Designing a minibinder against MoaE

A tryptophan on one strand of the molybdenum cofactor biosynthesis protein MoaE, from Methanomicrobia, is the landmark of this site, which also takes in helical surface and a loop rich in proline and glycine. Every structure and outcome here is computed, with a prediction standing in for a binding assay.

The target: MISVTRDDFDVNAVIDRVRRPDMGALVTFLGVVRDDGIEEMDLEAYEEIATKEMETIRDEAFANYPIEAVEIIHRIGRLRVGENILLIVVGAGHRKEAFSACEYILERIKQSVPIWKKEFGMDGSERWVPGEYPGGDA

The starting minibinder: MSKEAIYYILFETRGKWANAVARVDEDLTDDEVLDRVAELLGIDPDEPVRLLKVVKLKGAKLSGPKAMLGNAQ

Folding the sequences together gives this model.
């Protein structure tokens, strides 16, 4: 399942939904709100495009890796430090494929999924936090 | 009179992909949208950027800067 949602998710329930007898490995990435000296962040998205890009990424993962299942859930809305942001669960026959596909999916989400962060400081200040330009490097 | 629109842009530089959303004039070609977005983002004009996808976002609002790199986690 591919989801952009304001609702929190139950990590164990998602893992159980992915679990099948032909899978020797499930790999899970859980992204959470980090304490960078903030109280909250607000995640905004263009949900139609974000969902379509994540569906494309899932399809790419199936085409490029011998994996059995993919679940991706990205939260949006106002989140406090420690709250869940992103869950990726990949089920595969063996661990190498599951790890590789999970990493591919995570990097592609960073690359193409249109979600933005506004941070709220303890003093009530607000700022948009842009993503990083990948080519400017080193 | 030229009106602005909100665009989603997927682009590549040096083998790496990035996305942005931007408010720019709606009578631009896809390549002109990329050029304008690169300018707004402060990307060096010498950087080799290549357009992968551009989508005009209907009914969208952008309350922050005119252009902003995506920051999904």
């Amino acid at each position: 399942m591919i989801s952009v949602t304001r609702d929190d998710f139950d990590v164990n329930a998602v893992i159980d939904r992915v679990r099948r007898p032909d899978m020797g490995a499930l790999v899970t990435f859980l992204g959470v709100v980090r304490d960078d000296g903030i109280e909250e962040m607000d995640l905004e998205a263009y949900e139609e495009i974000a969902t379509k890009e994540m569906e494309t990424i899932r399809d790419e993962a199936f085409a490029n890796y011998p994996i059995e299942a993919v679940e991706i859930i990205h939260r949006i809305g106002r989140l406090r430090v420690g709250e869940n942001i992103l869950l990726i669960v990949v089920g595969a026959g063996h661990r190498k494929e599951a790890f590789s596909a999970c990493e591919y999916i995570l990097e592609r989400i960073k690359q193409s999924v249109p979600i933005w962060k506004k941070e709220f400081g303890m003093d009530g200040s607000e700022r948009w936090v842009p993503g990083e330009y990948p080519g400017g490097d080193a | 009179m030229s009106k602005e629109a909100i665009y989603y842009i997927l682009f590549e530089t040096r083998g790496k992909w990035a996305n942005a959303v931007a408010r720019v004039d709606e009578d631009l070609t896809d390549d002109e949208v990329l050029d304008r977005v690169a300018e707004l983002l402060g990307i060096d004009p010498d950087e080799p950027v290549r357009l992968l996808k551009v989508v005009k976002l209907k009914g969208a609002k952008l309350s922050g800067p005119k252009a902003m790199l995506g920051n999904a986690q």

The binder's second strand pairs with target Gln111, its fourth lies over Trp116, and its tail pairs with Ile115. Substituted residues are always the binder's, and any residue numbered above 73 is the target's. Each variant is made from the template, the best design so far.

We begin with arginine in place of Trp17, glutamine in place of Ala18 and serine in place of Ala72. Trp17 lies against Arg108 and Gln111, Ala18 against Pro134, and Ala72 against Ile109 and Ile115. This binder is predicted to underperform the template. It has no reliable pose; an arginine facing Arg108 is one plausible difficulty.

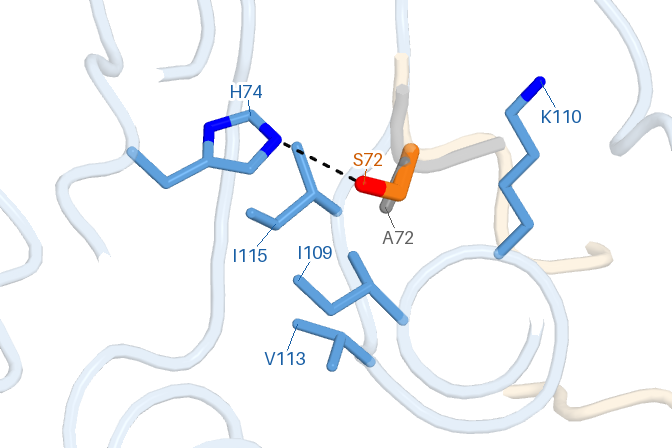
Serine in place of Ala72 near Ile109 and Ile115, with the old side chain gray, the new one orange and the target's residues blue. Only one of the repeated predictions is pictured each time, with dashes for its possible hydrogen bonds; the description keeps to bonds found in a majority of the models.

Next come isoleucine in place of Leu10, arginine in place of Lys61 and alanine in place of Leu62. Leu10 rests on Ser112, while the Lys61 backbone hydrogen-bonds to target Tyr46, which Leu62 grazes. Modelled with the target, the variant is seemingly a weaker binder. Its placement is uncertain, leaving the cause open.

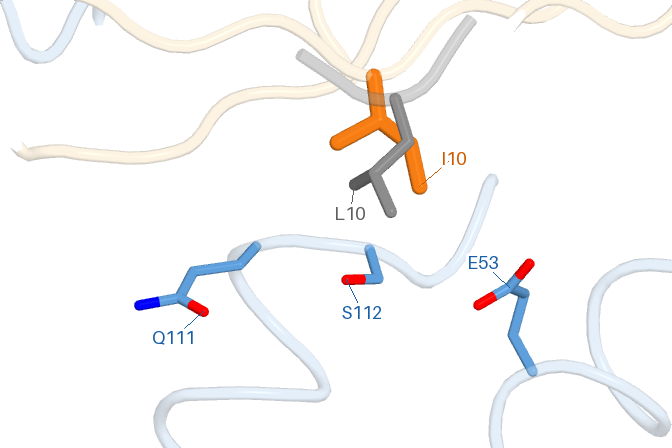
Isoleucine in place of Leu10, with target Glu53, Gln111 and Ser112.

Alanine in place of Arg14, which brushes Gly135, accompanies isoleucine in place of Ala72, beside Ile109 and Ile115. The pair seems to hurt predicted binding. No dependable pose emerges, though a branched side chain might crowd the space alanine occupies.

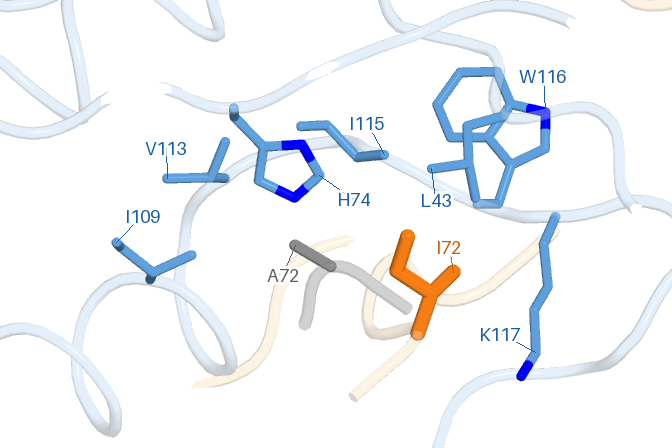
Isoleucine in place of Ala72, with Ile109, Val113 and Ile115.

Now leucine goes in place of both Asn19 and Gly70. Asn19 hydrogen-bonds to the Gln111 backbone through its own backbone and side chain; Gly70 skims Ile115, Trp116 and Gly131. The prediction is a probable impairment, and a large one, with no settled pose. Leucine cannot make the amide's hydrogen bond, and may also be too bulky at position 70.

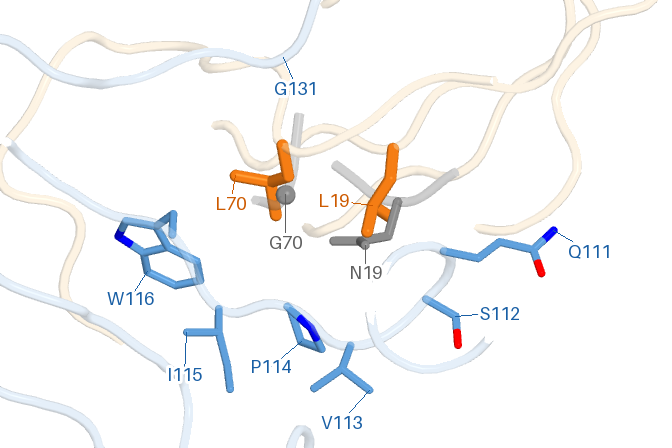
Leucine in place of Asn19 and Gly70, with Gln111, Ser112, Ile115 and Trp116.

Leucine in place of Thr13 removes a hydroxyl from a residue that touches and hydrogen-bonds to Tyr133. The computed outcome for engagement is essentially no change. Leucine meets Pro134 instead, and Tyr133 trades its bonds to binder Thr13 and Glu47 for one to the binder's Leu41 backbone, suggesting an adaptable loop.

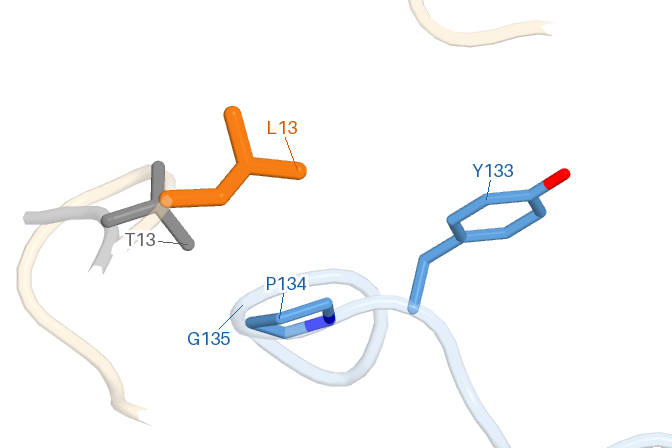
Leucine in place of Thr13, with Tyr133, Pro134 and Gly135.

Then come aspartate in place of Lys16, lysine in place of Leu62 and glutamine in place of Asn71. Lys16 touches Pro134 and Leu62 grazes target Tyr46; Asn71 pairs with Ile115 and contacts Lys117 and the stretch from Val129 to Gly131. This binder is predicted to outbind the template, and replaces it. Asp16 hydrogen-bonds to Gln111, while the longer Gln71 keeps the pairing and reaches Trp116 and the Lys117 backbone. Either could explain the gain.

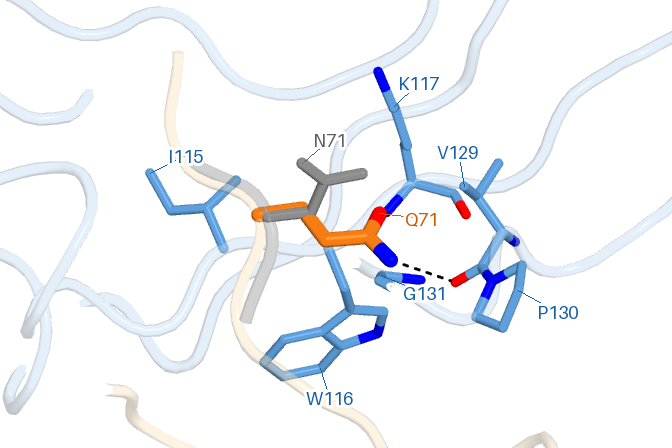
Glutamine in place of Asn71, with Ile115, Trp116, Lys117 and Val129.

Tyrosine in place of Thr13, now against Tyr133 and Pro134, comes with glutamate in place of Lys61, bonded to target Tyr46, and phenylalanine in place of the peripheral Ser63. The modelled variant is seemingly no different as a binder. Tyr13 touches Tyr133, Phe63 finds no lasting partner, and the Tyr46 bond disappears, apparently at little net cost.

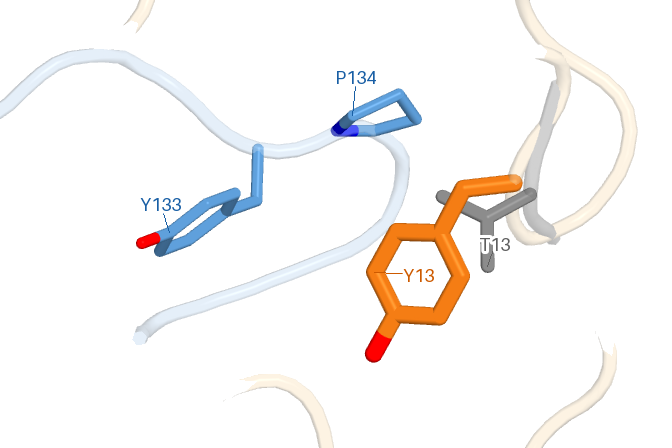
Tyrosine in place of Thr13, with Tyr133 and Pro134.

Glutamine in place of Tyr8 is combined with alanine in place of Thr13 and Glu47, both near Tyr133. Tyr8 spans target Ile49, Glu53 and Pro114 and hydrogen-bonds to the Ser112 backbone. The set seems to hurt predicted binding badly, leaving no trustworthy pose. Losing that well-connected ring is the likeliest cause, though it is not isolated.

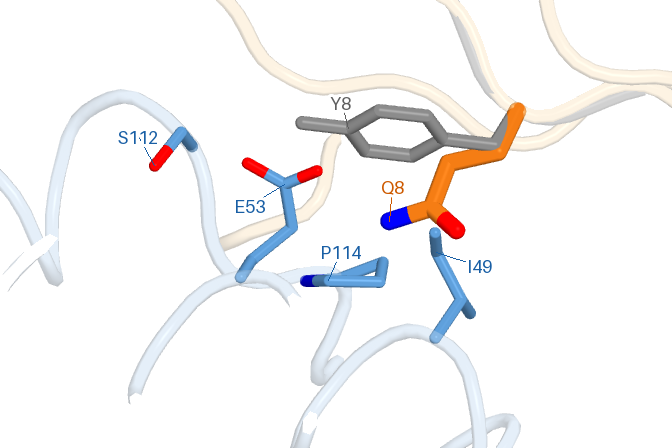
Glutamine in place of Tyr8, laid onto the template's pose, with target Ile49, Glu53, Ser112 and Pro114.

Next are arginine in place of Ile6, threonine in place of Asn19 and tyrosine in place of Ile43. The isoleucines contact target Tyr46 and Tyr133 respectively, and Asn19 holds Gln111. A severe impairment is the probable result in the model. The binder has no clear position; threonine may fit poorly at Gln111, but two nonpolar contacts change as well.

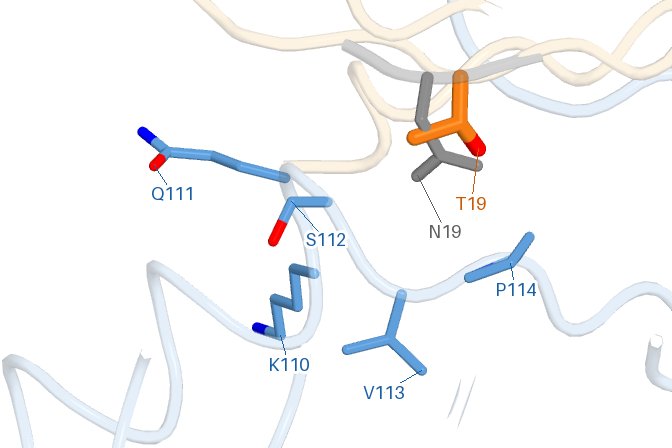
Threonine in place of Asn19, laid onto the template's pose, with Gln111 and Ser112.

Alanine in place of Arg36, a helix residue with no persistent target contact, joins methionine in place of Gln73, which touches Leu86. The computed outcome is improved engagement, and both substitutions enter the template. Met73 packs against target Phe29 and Leu86, and its backbone hydrogen-bonds to His74. A flexible nonpolar side chain plausibly suits this hydrophobic patch, although Ala36 could contribute indirectly.

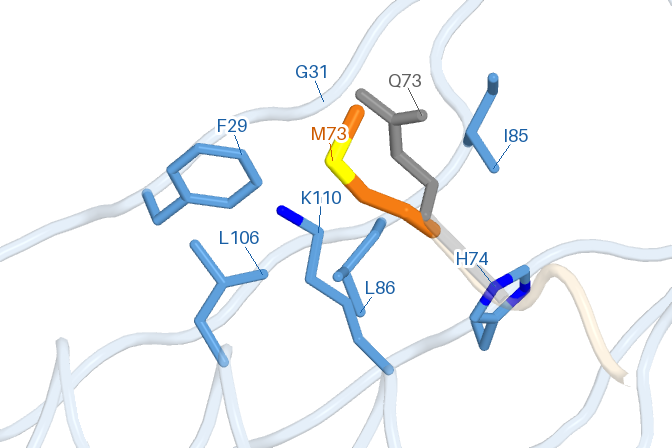
Methionine in place of Gln73, with target Phe29, His74 and Leu86.

Lysine in place of Ala72 alters a residue that nestles among Ile109, Val113 and Ile115 and pairs with the Ile115 backbone. This binder is expected to fall short of the template. Lys72 turns to Lys110 and forms a salt bridge with Glu132, but the Ile115 pairing and the Met73 bond to His74 are gone. The salt bridge apparently cannot repay unseating the tail.

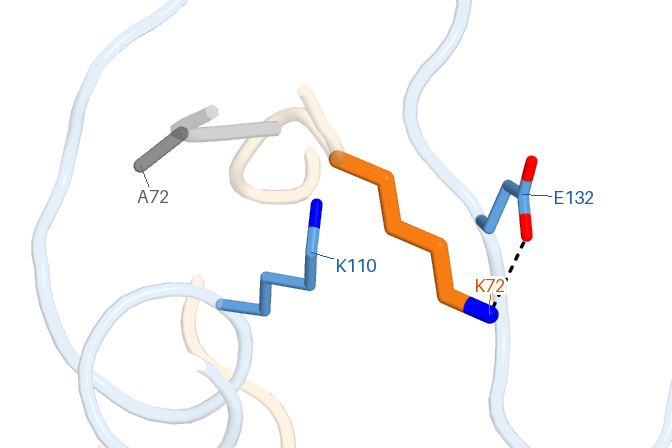
Lysine in place of Ala72, with Lys110 and Glu132 and the old binder laid onto the new pose.

Phenylalanine in place of Asn19 comes with isoleucine in place of Met68 and aspartate in place of Gln71. The originals contact Gln111, the tryptophans Trp116 and Trp128, and the Ile115 strand, respectively. The modelled variant is seemingly a far weaker binder, without a credible pose. Two amides that bond to target backbone vanish together, which may be the reason.

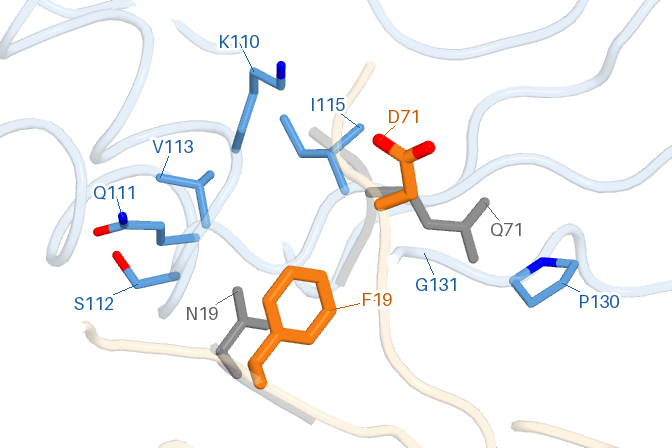
Phenylalanine in place of Asn19 and aspartate in place of Gln71, with Gln111, Ile115 and Gly131.

Arginine goes in place of Leu10, on Ser112, and lysine in place of Gly64, at the edge of Trp128. Predicted binding seems to suffer greatly. Arg10 gains a salt bridge to target Glu53 but sits close to Arg108; Lys64 reaches both tryptophans, while binder Ala60 and Lys61 leave target Tyr46. Charge repulsion or a shifted loop could be responsible.

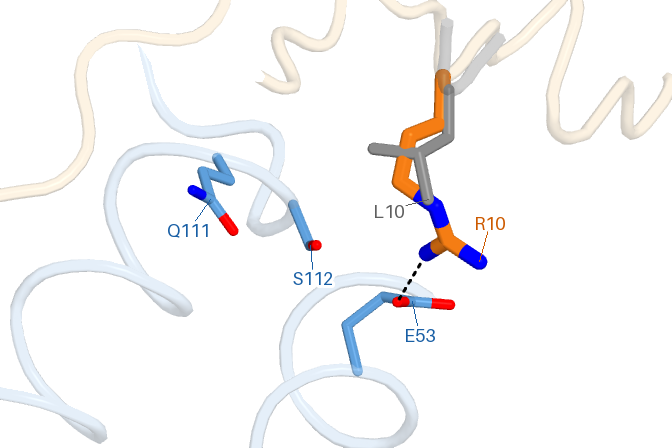
Arginine in place of Leu10, with target Glu53, Gln111 and Ser112.

Isoleucine in place of Thr13, which here rests on Pro134, is a probable wash in the prediction. Ile13 touches Tyr133 instead, seemingly an even exchange.

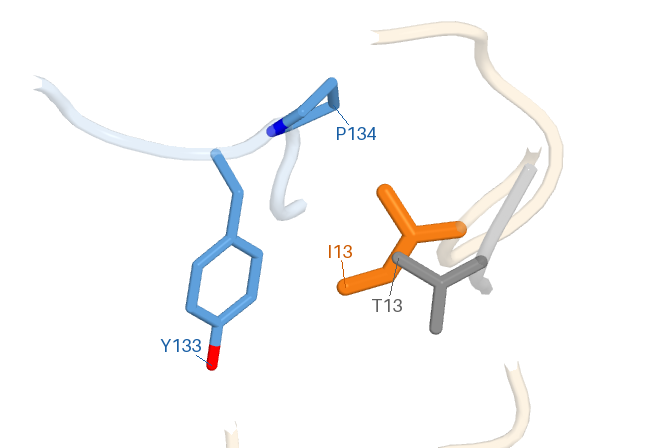
Isoleucine in place of Thr13, with Tyr133 and Pro134.

Now we have alanine in place of Met68, tyrosine in place of Leu69 and serine in place of Ala72. Met68 covers both tryptophans, Leu69 lies along Gly131 to Tyr133, and Ala72 pairs with Ile115. The computed outcome is a heavy loss of engagement. Ala68 and Tyr69 make backbone hydrogen bonds to Trp116, and Ser72 bonds to the Ile109 backbone. These apparently cannot replace the lost tryptophan packing and the pairing at position 72.

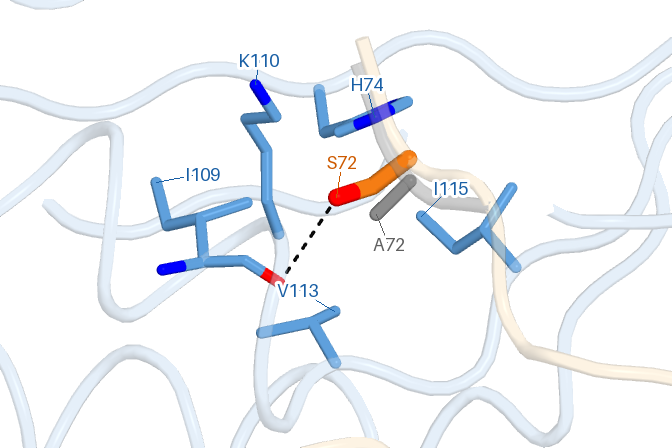
Serine in place of Ala72, with His74, Ile109 and Ile115.

Isoleucine in place of Met68, over Trp116 and Trp128, now appears alone. This binder is predicted to outdo the template and is carried forward, so the earlier loss involving Ile68 probably came from its companions. It touches the same tryptophans, and binder Asp16 even approaches the like-charged Glu107, so contacts do not explain the gain. Perhaps isoleucine's preference for strands steadies this segment.

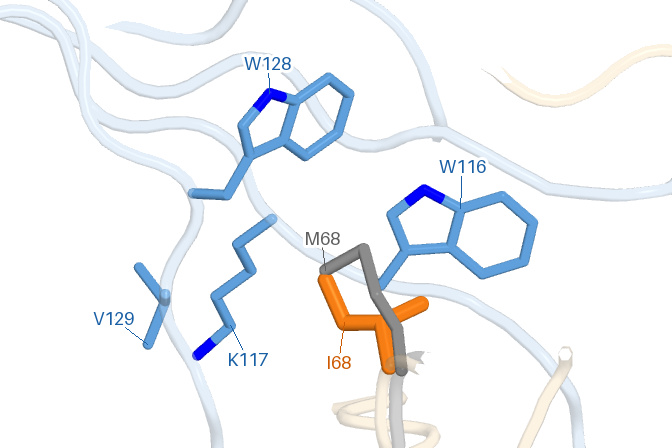
Isoleucine in place of Met68, with Trp116 and Trp128.

Serine in place of Asn19, the partner of Gln111, accompanies phenylalanine in place of Gly42 and Asp44, both just brushing Tyr133. In the model this is seemingly a much weaker binder. Ser19 keeps the hydrogen bonds but loses the packing against Gln111, and neither phenylalanine finds steady contact. Asparagine's shape may matter, or the binder's loop may resist the rings.

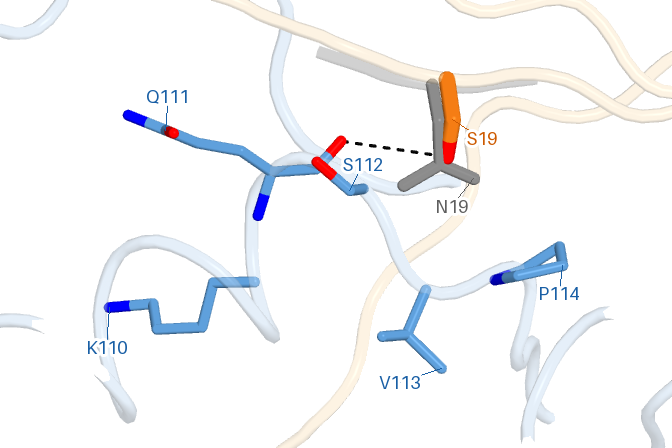
Serine in place of Asn19, with Gln111 and Ser112.

Isoleucine in place of Thr13, on Pro134, returns with alanine in place of Val37, which has no regular target contact, and isoleucine in place of Val55, which grazes target Ile49. The combination seems to help predicted binding and becomes the template. Ile13 spans Tyr133 and Pro134, and the larger Ile55 packs against Ile49. Since Ile13 alone was neutral in an earlier template, Ile55 is an attractive explanation, but an untested one.

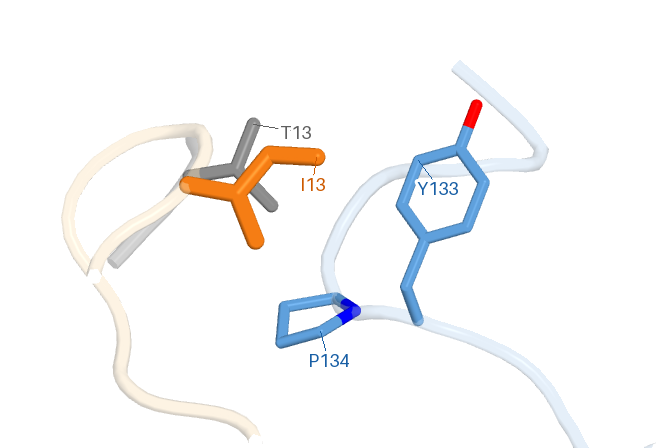
Isoleucine in place of Thr13, with Tyr133 and Pro134.

Tyrosine goes in place of both Trp17, against Arg108 and Gln111, and Leu69, along Gly131 to Tyr133. The model indicates a probable impairment. Tyr69 keeps leucine's partners, but Tyr17 no longer reaches Arg108, suggesting that the larger indole covers that arginine better.

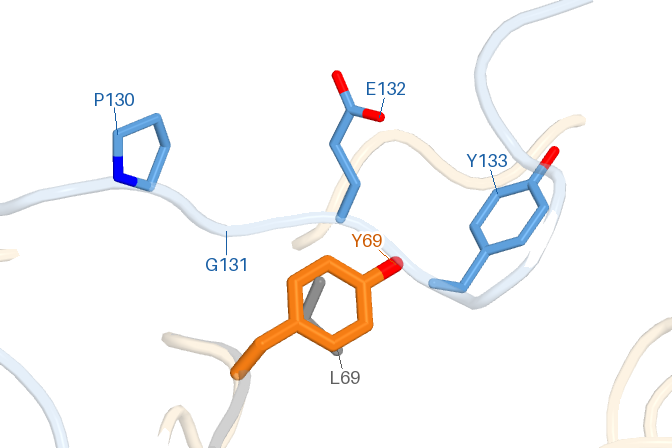
Tyrosine in place of Leu69, with Gly131, Glu132 and Tyr133.

The best design therefore carries Ile13, Asp16, Ala36, Ala37, Ile55, Lys62, Ile68, Gln71 and Met73. It is predicted to bind far better than the start, with a confidently modelled interface.

Its sequence: MSKEAIYYILFEIRGDWANAVARVDEDLTDDEVLDAAAELLGIDPDEPVRLLKVIKLKGAKKSGPKAILGQAM

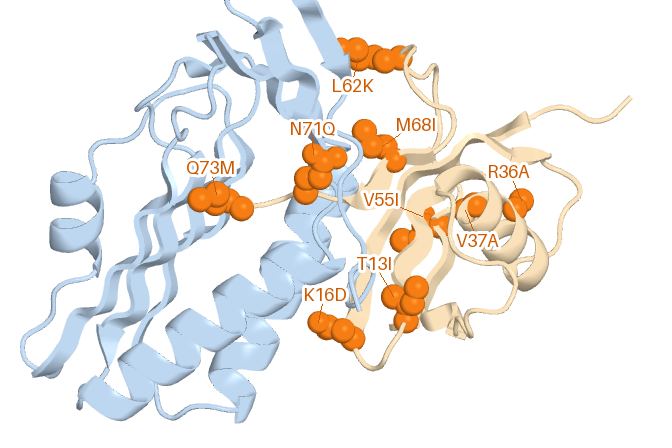
The whole final complex, target pale blue and binder pale orange, with side chains that differ from the start as orange spheres.

The predictions favor a binder that pairs its backbone with Gln111 and Ile115 and surrounds those pairings with well-fitted nonpolar side chains. The clearest preferences are alanine over lysine at binder position 72, among Ile109, Val113 and Ile115, and isoleucine over methionine at 68, on the tryptophans. Combined substitutions also point to asparagine at 19, glutamine at 71, methionine at 73, aspartate at 16, isoleucine at 55, and retention of Tyr8, Leu10 and Trp17. Position 13 tolerates several side chains. The models discourage placing positive charge near Arg108, stripping cover from the tryptophans, and trading backbone pairing for a salt bridge.